Fitting a nanobody to a helical surface of (S)-hydroxynitrile lyase

This site on (S)-hydroxynitrile lyase poses a problem of mixed chemistry. Aromatic and aliphatic side chains lie among lysines and polar amides, so a binder must cover nonpolar surface without stranding groups that need water or a hydrogen-bonding partner. Here a nanobody is altered in steps, each applied to the best design so far, the incumbent. All structures and outcomes are computed predictions, not laboratory measurements.

Target sequence: MSTEKLIDRKHYVLVHGACHGAWCWYKVKPLLESSGHLVTVLDLAACGTNLKKIEDVNTISEYSEPLLQLMATIPPNEKVILVGHSLGGLNIALAMEQFPEKVAVGVFLTAFVPDTEHDTSYVMEKNLELAKTLLRPGSLFMEDLTQQKSLFSKQGYGSVPSAFIVCNDDLAIPLKFQHWMIQNAGINDVFEIKGADHMAMLCKPQELCDFLNQLAMKS

Starting nanobody: QVQLVESGGGLVQAGGSLRLSCAASGSSLSTYFVGWYRQAPGKQRDFLAVILTNGLTIYADSVKGRFTISRDNAKNTAYLQMNSLKVEDTAVYYCAAEDPYEIGDDYWGQGTQVTVSS

The two are predicted to dock like this:
Amino acid sequence: MSTEKLIDRKHYVLVHGACHGAWCWYKVKPLLESSGHLVTVLDLAACGTNLKKIEDVNTISEYSEPLLQLMATIPPNEKVILVGHSLGGLNIALAMEQFPEKVAVGVFLTAFVPDTEHDTSYVMEKNLELAKTLLRPGSLFMEDLTQQKSLFSKQGYGSVPSAFIVCNDDLAIPLKFQHWMIQNAGINDVFEIKGADHMAMLCKPQELCDFLNQLAMKS
Amino acid sequence: QVQLVESGGGLVQAGGSLRLSCAASGSSLSTYFVGWYRQAPGKQRDFLAVILTNGLTIYADSVKGRFTISRDNAKNTAYLQMNSLKVEDTAVYYCAAEDPYEIGDDYWGQGTQVTVSS
Repeated sequence: MSTEKLIDRKHYVLVHGACHGAWCWYKVKPLLESSGHLVTVLDLAACGTNLKKIEDVNTISEYSEPLLQLMATIPPNEKVILVGHSLGGLNIALAMEQFPEKVAVGVFLTAFVPDTEHDTSYVMEKNLELAKTLLRPGSLFMEDLTQQKSLFSKQGYGSVPSAFIVCNDDLAIPLKFQHWMIQNAGINDVFEIKGADHMAMLCKPQELCDFLNQLAMKS
Repeated sequence: QVQLVESGGGLVQAGGSLRLSCAASGSSLSTYFVGWYRQAPGKQRDFLAVILTNGLTIYADSVKGRFTISRDNAKNTAYLQMNSLKVEDTAVYYCAAEDPYEIGDDYWGQGTQVTVSS
């Protein structure tokens, strides 16, 4: 019996940013599947088809619950490639912290990238007005993040390989801020999509998938 | 408060090489990210490469493998080595000093013309 296809198959988990849902991956999912990969998309709490009420989501852990529940179901000898877009960078970082053994690489697609040296809110505070716009209105996320010690340890989140995909025309998370986050977090595995705006999964889906496939071959 | 002057542009045949320099005065480049950009007539300014303060380099896919960014902090100068030049590389090339601690306006040089003939 041949298992070559199963051995070469990767499992991508694609995590949307603020104000979006699993729907935003509709071009990327079939492209990755055509390469033989398993692709999971999901709606975070109170997003898309998720039935949680927005007023009941007060912490990053509560917001991330659909992702964390998914990660808990992954068998201990299996690894996934986590892809976080925009605010979804915080969600995948939390999953990397709680389940470092189940993550082959965390991929930050023009996304917020926490570090392991500062308080949890440090990166968000660097561009506070942008962070507030990307978080849901009326959320206590920012207050929760500022009151916590670092959620992201060297032994958890920091032990998982990271990559950053730069979107050079992103007006929501400007190129200069993307560069700053890359340096602040110490990410060395960096790719650039020329002409990509904030929604690279929509405007440059093939180029995005090409880089994701390159990362899969390394892991 | 930092002033940048690009040099090293000119006319070159396809397949050739040029080395651009970005000399800084007024402040040390060592505290800045240094980026190279280009703009062809009628086009938007394109990112090419950046060297971060920790030495990490990031390249646009279109120039990766052909261009190399570097800096010499002792000379307060950054460089862009351009090899295997193509006609499509014809543009005005700019360097920028980007403050990693302040997300705002960068400091830009005046530009240097690079023309690649077939």

Numbering runs sequentially along each chain, not by an antibody scheme, and every residue mentioned from 126 upward belongs to the target. Initially, the binder's Phe33, Phe47 and Val50 gather around target His179, while CDR2 residues 52 to 54 meet Gln183. Binder Asp46 and Asp106 form salt bridges with Lys194 and Lys176, respectively.

The first step puts aspartate in place of Tyr101 and leucine in place of Ile103, both in CDR3, and scores above the starting design. Position 101 only grazes target Lys126 either way. Whereas Ile103 rests against Asn127 and Phe177, leucine reaches Lys126, Lys176 and Phe177 and adds a backbone hydrogen bond to Lys176. Its different branching may suit this patch, though the paired changes cannot be credited separately. Both are kept.

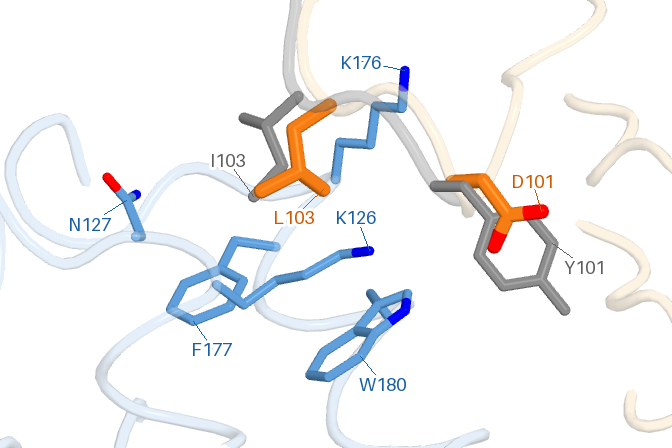
Leucine at 103 and aspartate at 101 near target Lys126, Lys176 and Phe177, with old side chains gray, new ones orange and target residues blue. In every panel, a dashed line is a polar contact in that particular model; the discussion ignores those that don't recur across predictions.

With serine in place of Thr53 in CDR2 and valine in place of Pro100 in CDR3, the modelled interaction gets weaker. Serine preserves the hydrogen bonds to target Gln183, and valine remains as peripheral as proline. Elsewhere, binder Glu102 gains contact with Asn127, but it and Glu98 lose contacts with Lys176, and Asp61 loses its backbone bond to Glu192. Removing proline may loosen the loop. Neither change is kept.

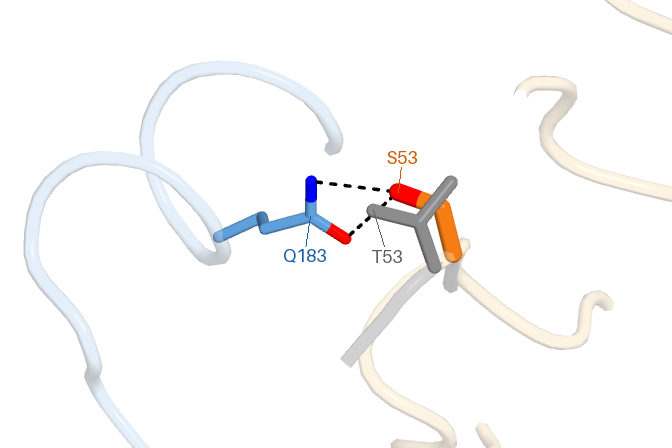
Serine in place of Thr53, with target Gln183.

Isoleucine in place of Phe33 in CDR1, together with lysine in place of Asp101, scores far below the incumbent. The phenyl ring lies against target His179, Trp180 and Gln183, whereas the variant cannot be placed reliably. Losing that broad surface could be responsible, as could bringing a positive charge near Lys126.

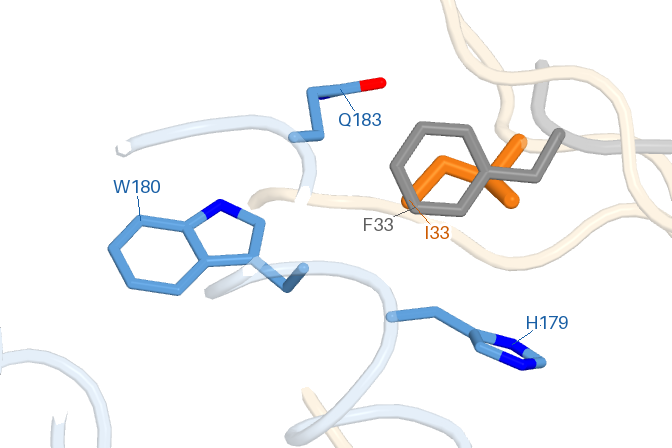
Isoleucine in place of Phe33, with target His179, Trp180 and Gln183.

Serine in place of Glu98 and asparagine in place of Leu103 leave the design about level with the incumbent, which stays. Serine still touches target Lys176, but asparagine holds none of leucine's contacts. The contacts do not explain why this loss costs so little, and the result cautions against treating Leu103 as essential.

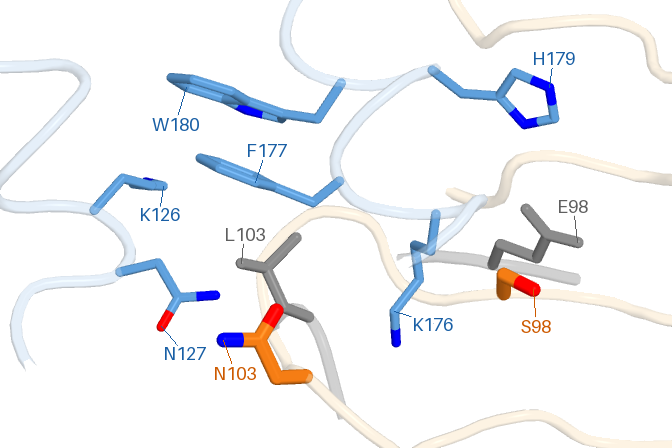
Asparagine at 103 and serine at 98, with target residues including Lys126, Lys176 and Phe177.

Next come isoleucine in place of Thr31 in CDR1 and aspartate in place of Glu102 in CDR3, and the modelled interaction gets stronger. Neither residue at 31 holds a lasting contact with the target, and both acids at 102 make a backbone hydrogen bond to Lys176. The pair is carried forward, although the contacts offer no reason for the gain.

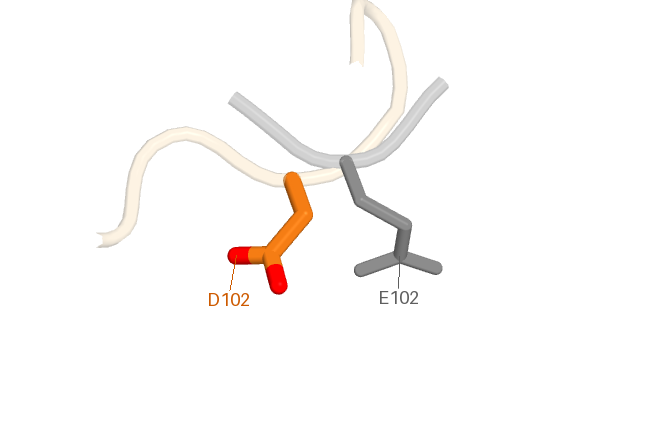
Aspartate in place of Glu102, with no target residue close enough to draw.

A design with tyrosine in place of Phe33 and threonine in place of Leu52 scores below the incumbent. Both new residues hydrogen-bond to target Gln183, and binder Leu56 and Ile58 gain packing. However, position 52 gives up His179, and binder Gly104 loses a backbone bond to Lys176. The added hydroxyls may not repay the cost of leaving water and reducing the nonpolar cover at position 52.

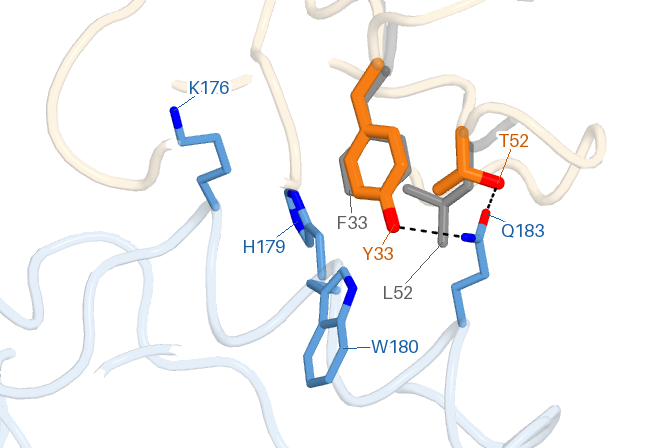
Tyrosine at 33 and threonine at 52, with target Lys176, His179, Trp180 and Gln183.

Leucine in place of Asp105 in CDR3 strengthens the modelled interaction and is retained. Aspartate only brushes target Lys176, whereas leucine makes a backbone hydrogen bond to it, and binder Leu103 settles against Lys126 again. The previous incumbent's salt bridge from Asp101 to Lys126 and backbone bond from Gly104 to Lys176 disappear. Because the new bond involves the backbone, the benefit plausibly comes from how the loop sits.

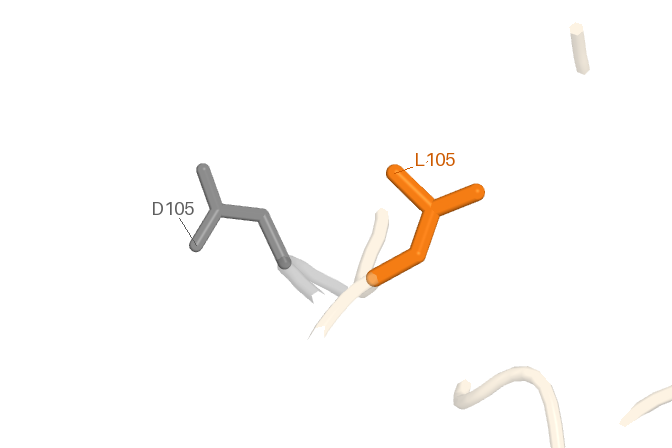
Leucine in place of Asp105, with the old binder laid onto the new pose and no target residue close enough to draw.

Phenylalanine in place of Leu56 in CDR2, combined with threonine in place of Asp99 in CDR3, scores below the new incumbent. The ring presses against target Ile182, Asn188 and Val190, which leucine merely skims, and position 99 keeps its backbone bond to Lys176. Binder Pro100 and Leu103 both lose hold of Lys126, however, which may outweigh the added packing.

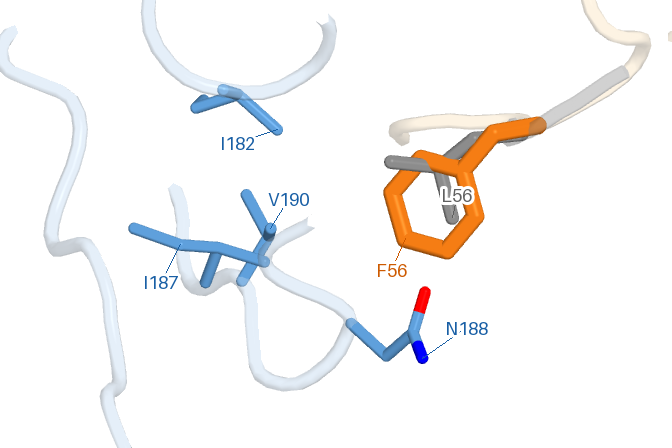
Phenylalanine in place of Leu56, with target Ile182, Ile187, Asn188 and Val190.

With histidine in place of Val50 in CDR2, the modelled interaction becomes much weaker. Histidine maintains valine's contact with target His179 and adds a hydrogen bond, while binder Asp101 and Leu103 gain bonds to Lys126 and Lys176, respectively. These gains do not explain the decline. One possibility is that a larger, polar ring is costly to bury where valine fits.

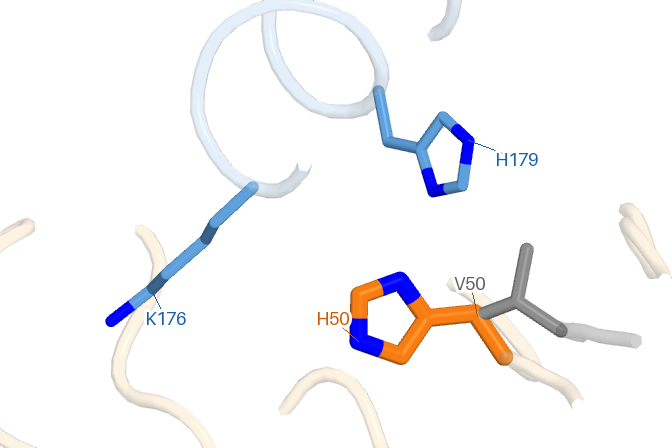
Histidine in place of Val50, with target Lys176 and His179.

Tryptophan in place of Asp106 in CDR3 scores far below the incumbent. The salt bridge to target Lys176 gives way to simple packing, and a new contact between binder Leu103 and Trp180 does not compensate. Since this change is made alone, it suggests that pairing the lysine's charge matters more than covering it.

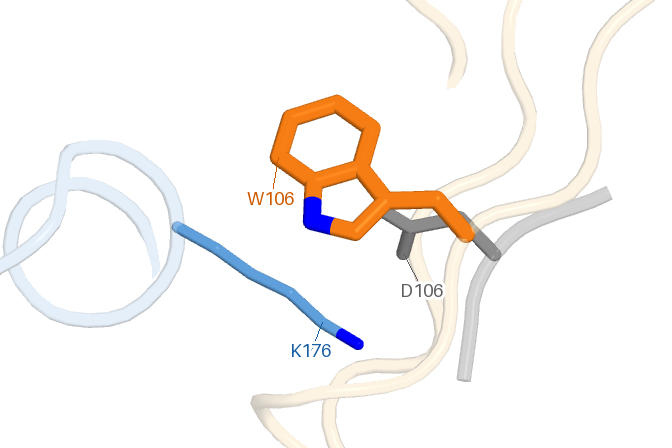
Tryptophan in place of Asp106, with target Lys176.

Putting glutamate in place of Leu56 weakens the modelled interaction sharply, and no dependable arrangement of the complex emerges. Leucine's contact with target Ile182, Ile187, Asn188 and Val190 is light, but this largely nonpolar neighbourhood probably accommodates a carboxylate poorly.

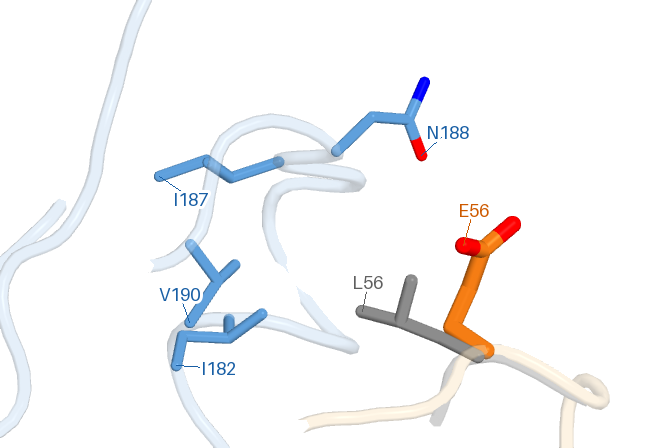
Glutamate in place of Leu56, with target Ile182, Ile187, Asn188 and Val190.

The following step puts tyrosine in place of Thr53 and asparagine in place of Leu56, and scores far below the incumbent. Its placement is too uncertain to assign contacts. Tyrosine may disrupt threonine's hydrogen bonding to target Gln183, or asparagine may be too polar for leucine's surroundings.

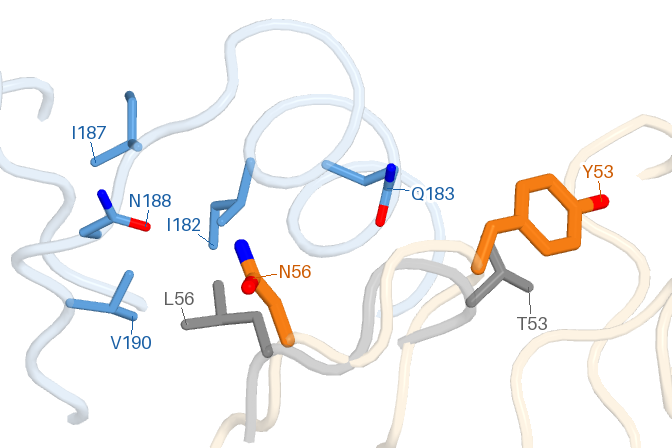
Asparagine at 56 and tyrosine at 53, with target residues including Ile182, Gln183 and Val190.

Given tyrosine in place of Leu56 and glutamate in place of Pro100, the modelled interaction gets weaker. Tyrosine lies against target Ile182, Asn188 and Val190 and bonds to the Asn188 backbone. Glutamate retains the backbone bond to Lys126 and adds a hydrogen bond to Gln183. Binder Leu103 also gains a backbone bond to Lys176, but Leu52 loses His179. That loss, or the missing rigidity of proline, may offset the new contacts.

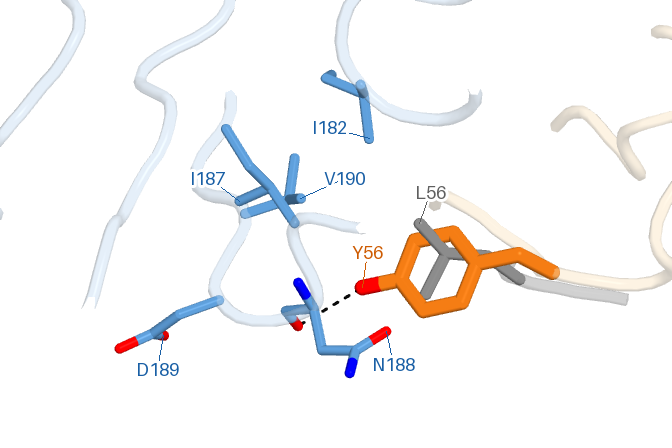
Tyrosine in place of Leu56, with target residues including Ile182, Asn188 and Val190.

Phenylalanine in place of Leu52 and serine in place of Asp106 together score far below the incumbent, with no trustworthy position on the target. Serine cannot supply the salt bridge to target Lys176, and the ring may crowd His179 and Gln183, where leucine sits. Either change could account for the result.

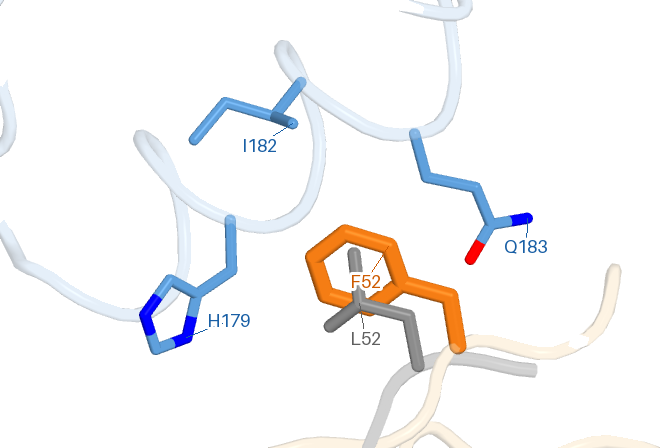
Phenylalanine in place of Leu52, with target His179, Ile182 and Gln183.

Aspartate in place of Gly104 in CDR3 scores above the incumbent and is kept. Both residues make only glancing contact with target Lys176, and the one new feature is binder Arg38 approaching the like-charged Lys194, so the contacts leave the gain unexplained. Longer-range attraction to Lys176 or a less flexible loop may contribute.

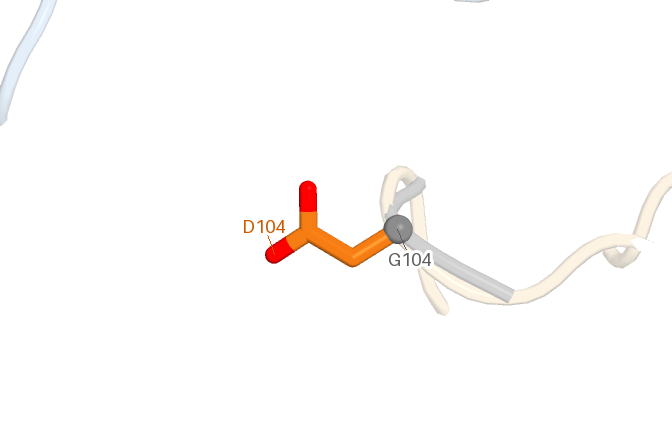
Aspartate in place of Gly104, with no target residue close enough to draw.

This design is the best overall, scoring far above the start with a confidently predicted interface. It carries Ile31, Asp101, Asp102, Leu103, Asp104 and Leu105.

Final nanobody: QVQLVESGGGLVQAGGSLRLSCAASGSSLSIYFVGWYRQAPGKQRDFLAVILTNGLTIYADSVKGRFTISRDNAKNTAYLQMNSLKVEDTAVYYCAAEDPDDLDLDYWGQGTQVTVSS

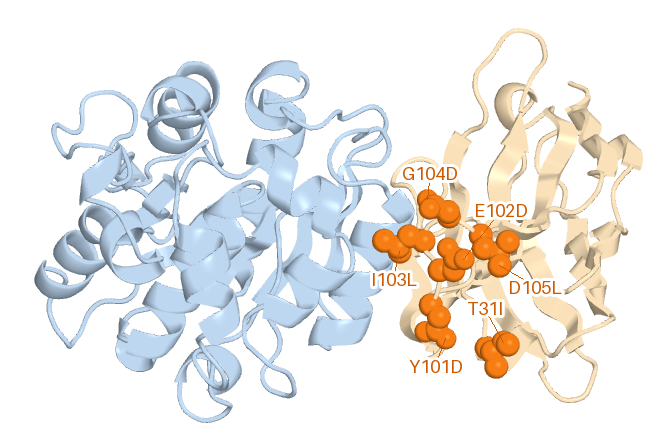
The whole final complex, with the target pale blue, the binder pale orange and side chains that differ from the start as orange spheres.

The predictions favor a binder that surrounds target His179 with nonpolar side chains: phenylalanine at 33 and 47, compact valine at 50 and leucine at 52. Beside them, Thr53 and Asn54 hydrogen-bond to Gln183, Ile58 covers Ile182 and Val190, and Asp46 pairs with Lys194, although positions 46, 47, 54 and 58 are never varied. Around target Lys126 and Lys176, the favored CDR3 is acidic, offers backbone hydrogen bonds, and has aspartate at 104, leucine at 105 and the salt-bridging aspartate at 106.

The same predictions argue against removing the charge at 106, putting a bulky polar residue at 50 or placing an acid at 56. Less firmly, because the evidence comes from paired changes, they discourage other replacements of Leu56 and any disturbance of Phe33, Leu52, Thr53 or Pro100. Extra contacts alone are a poor guide here, and the favored designs preserve the nonpolar centre while adjusting CDR3 beside it.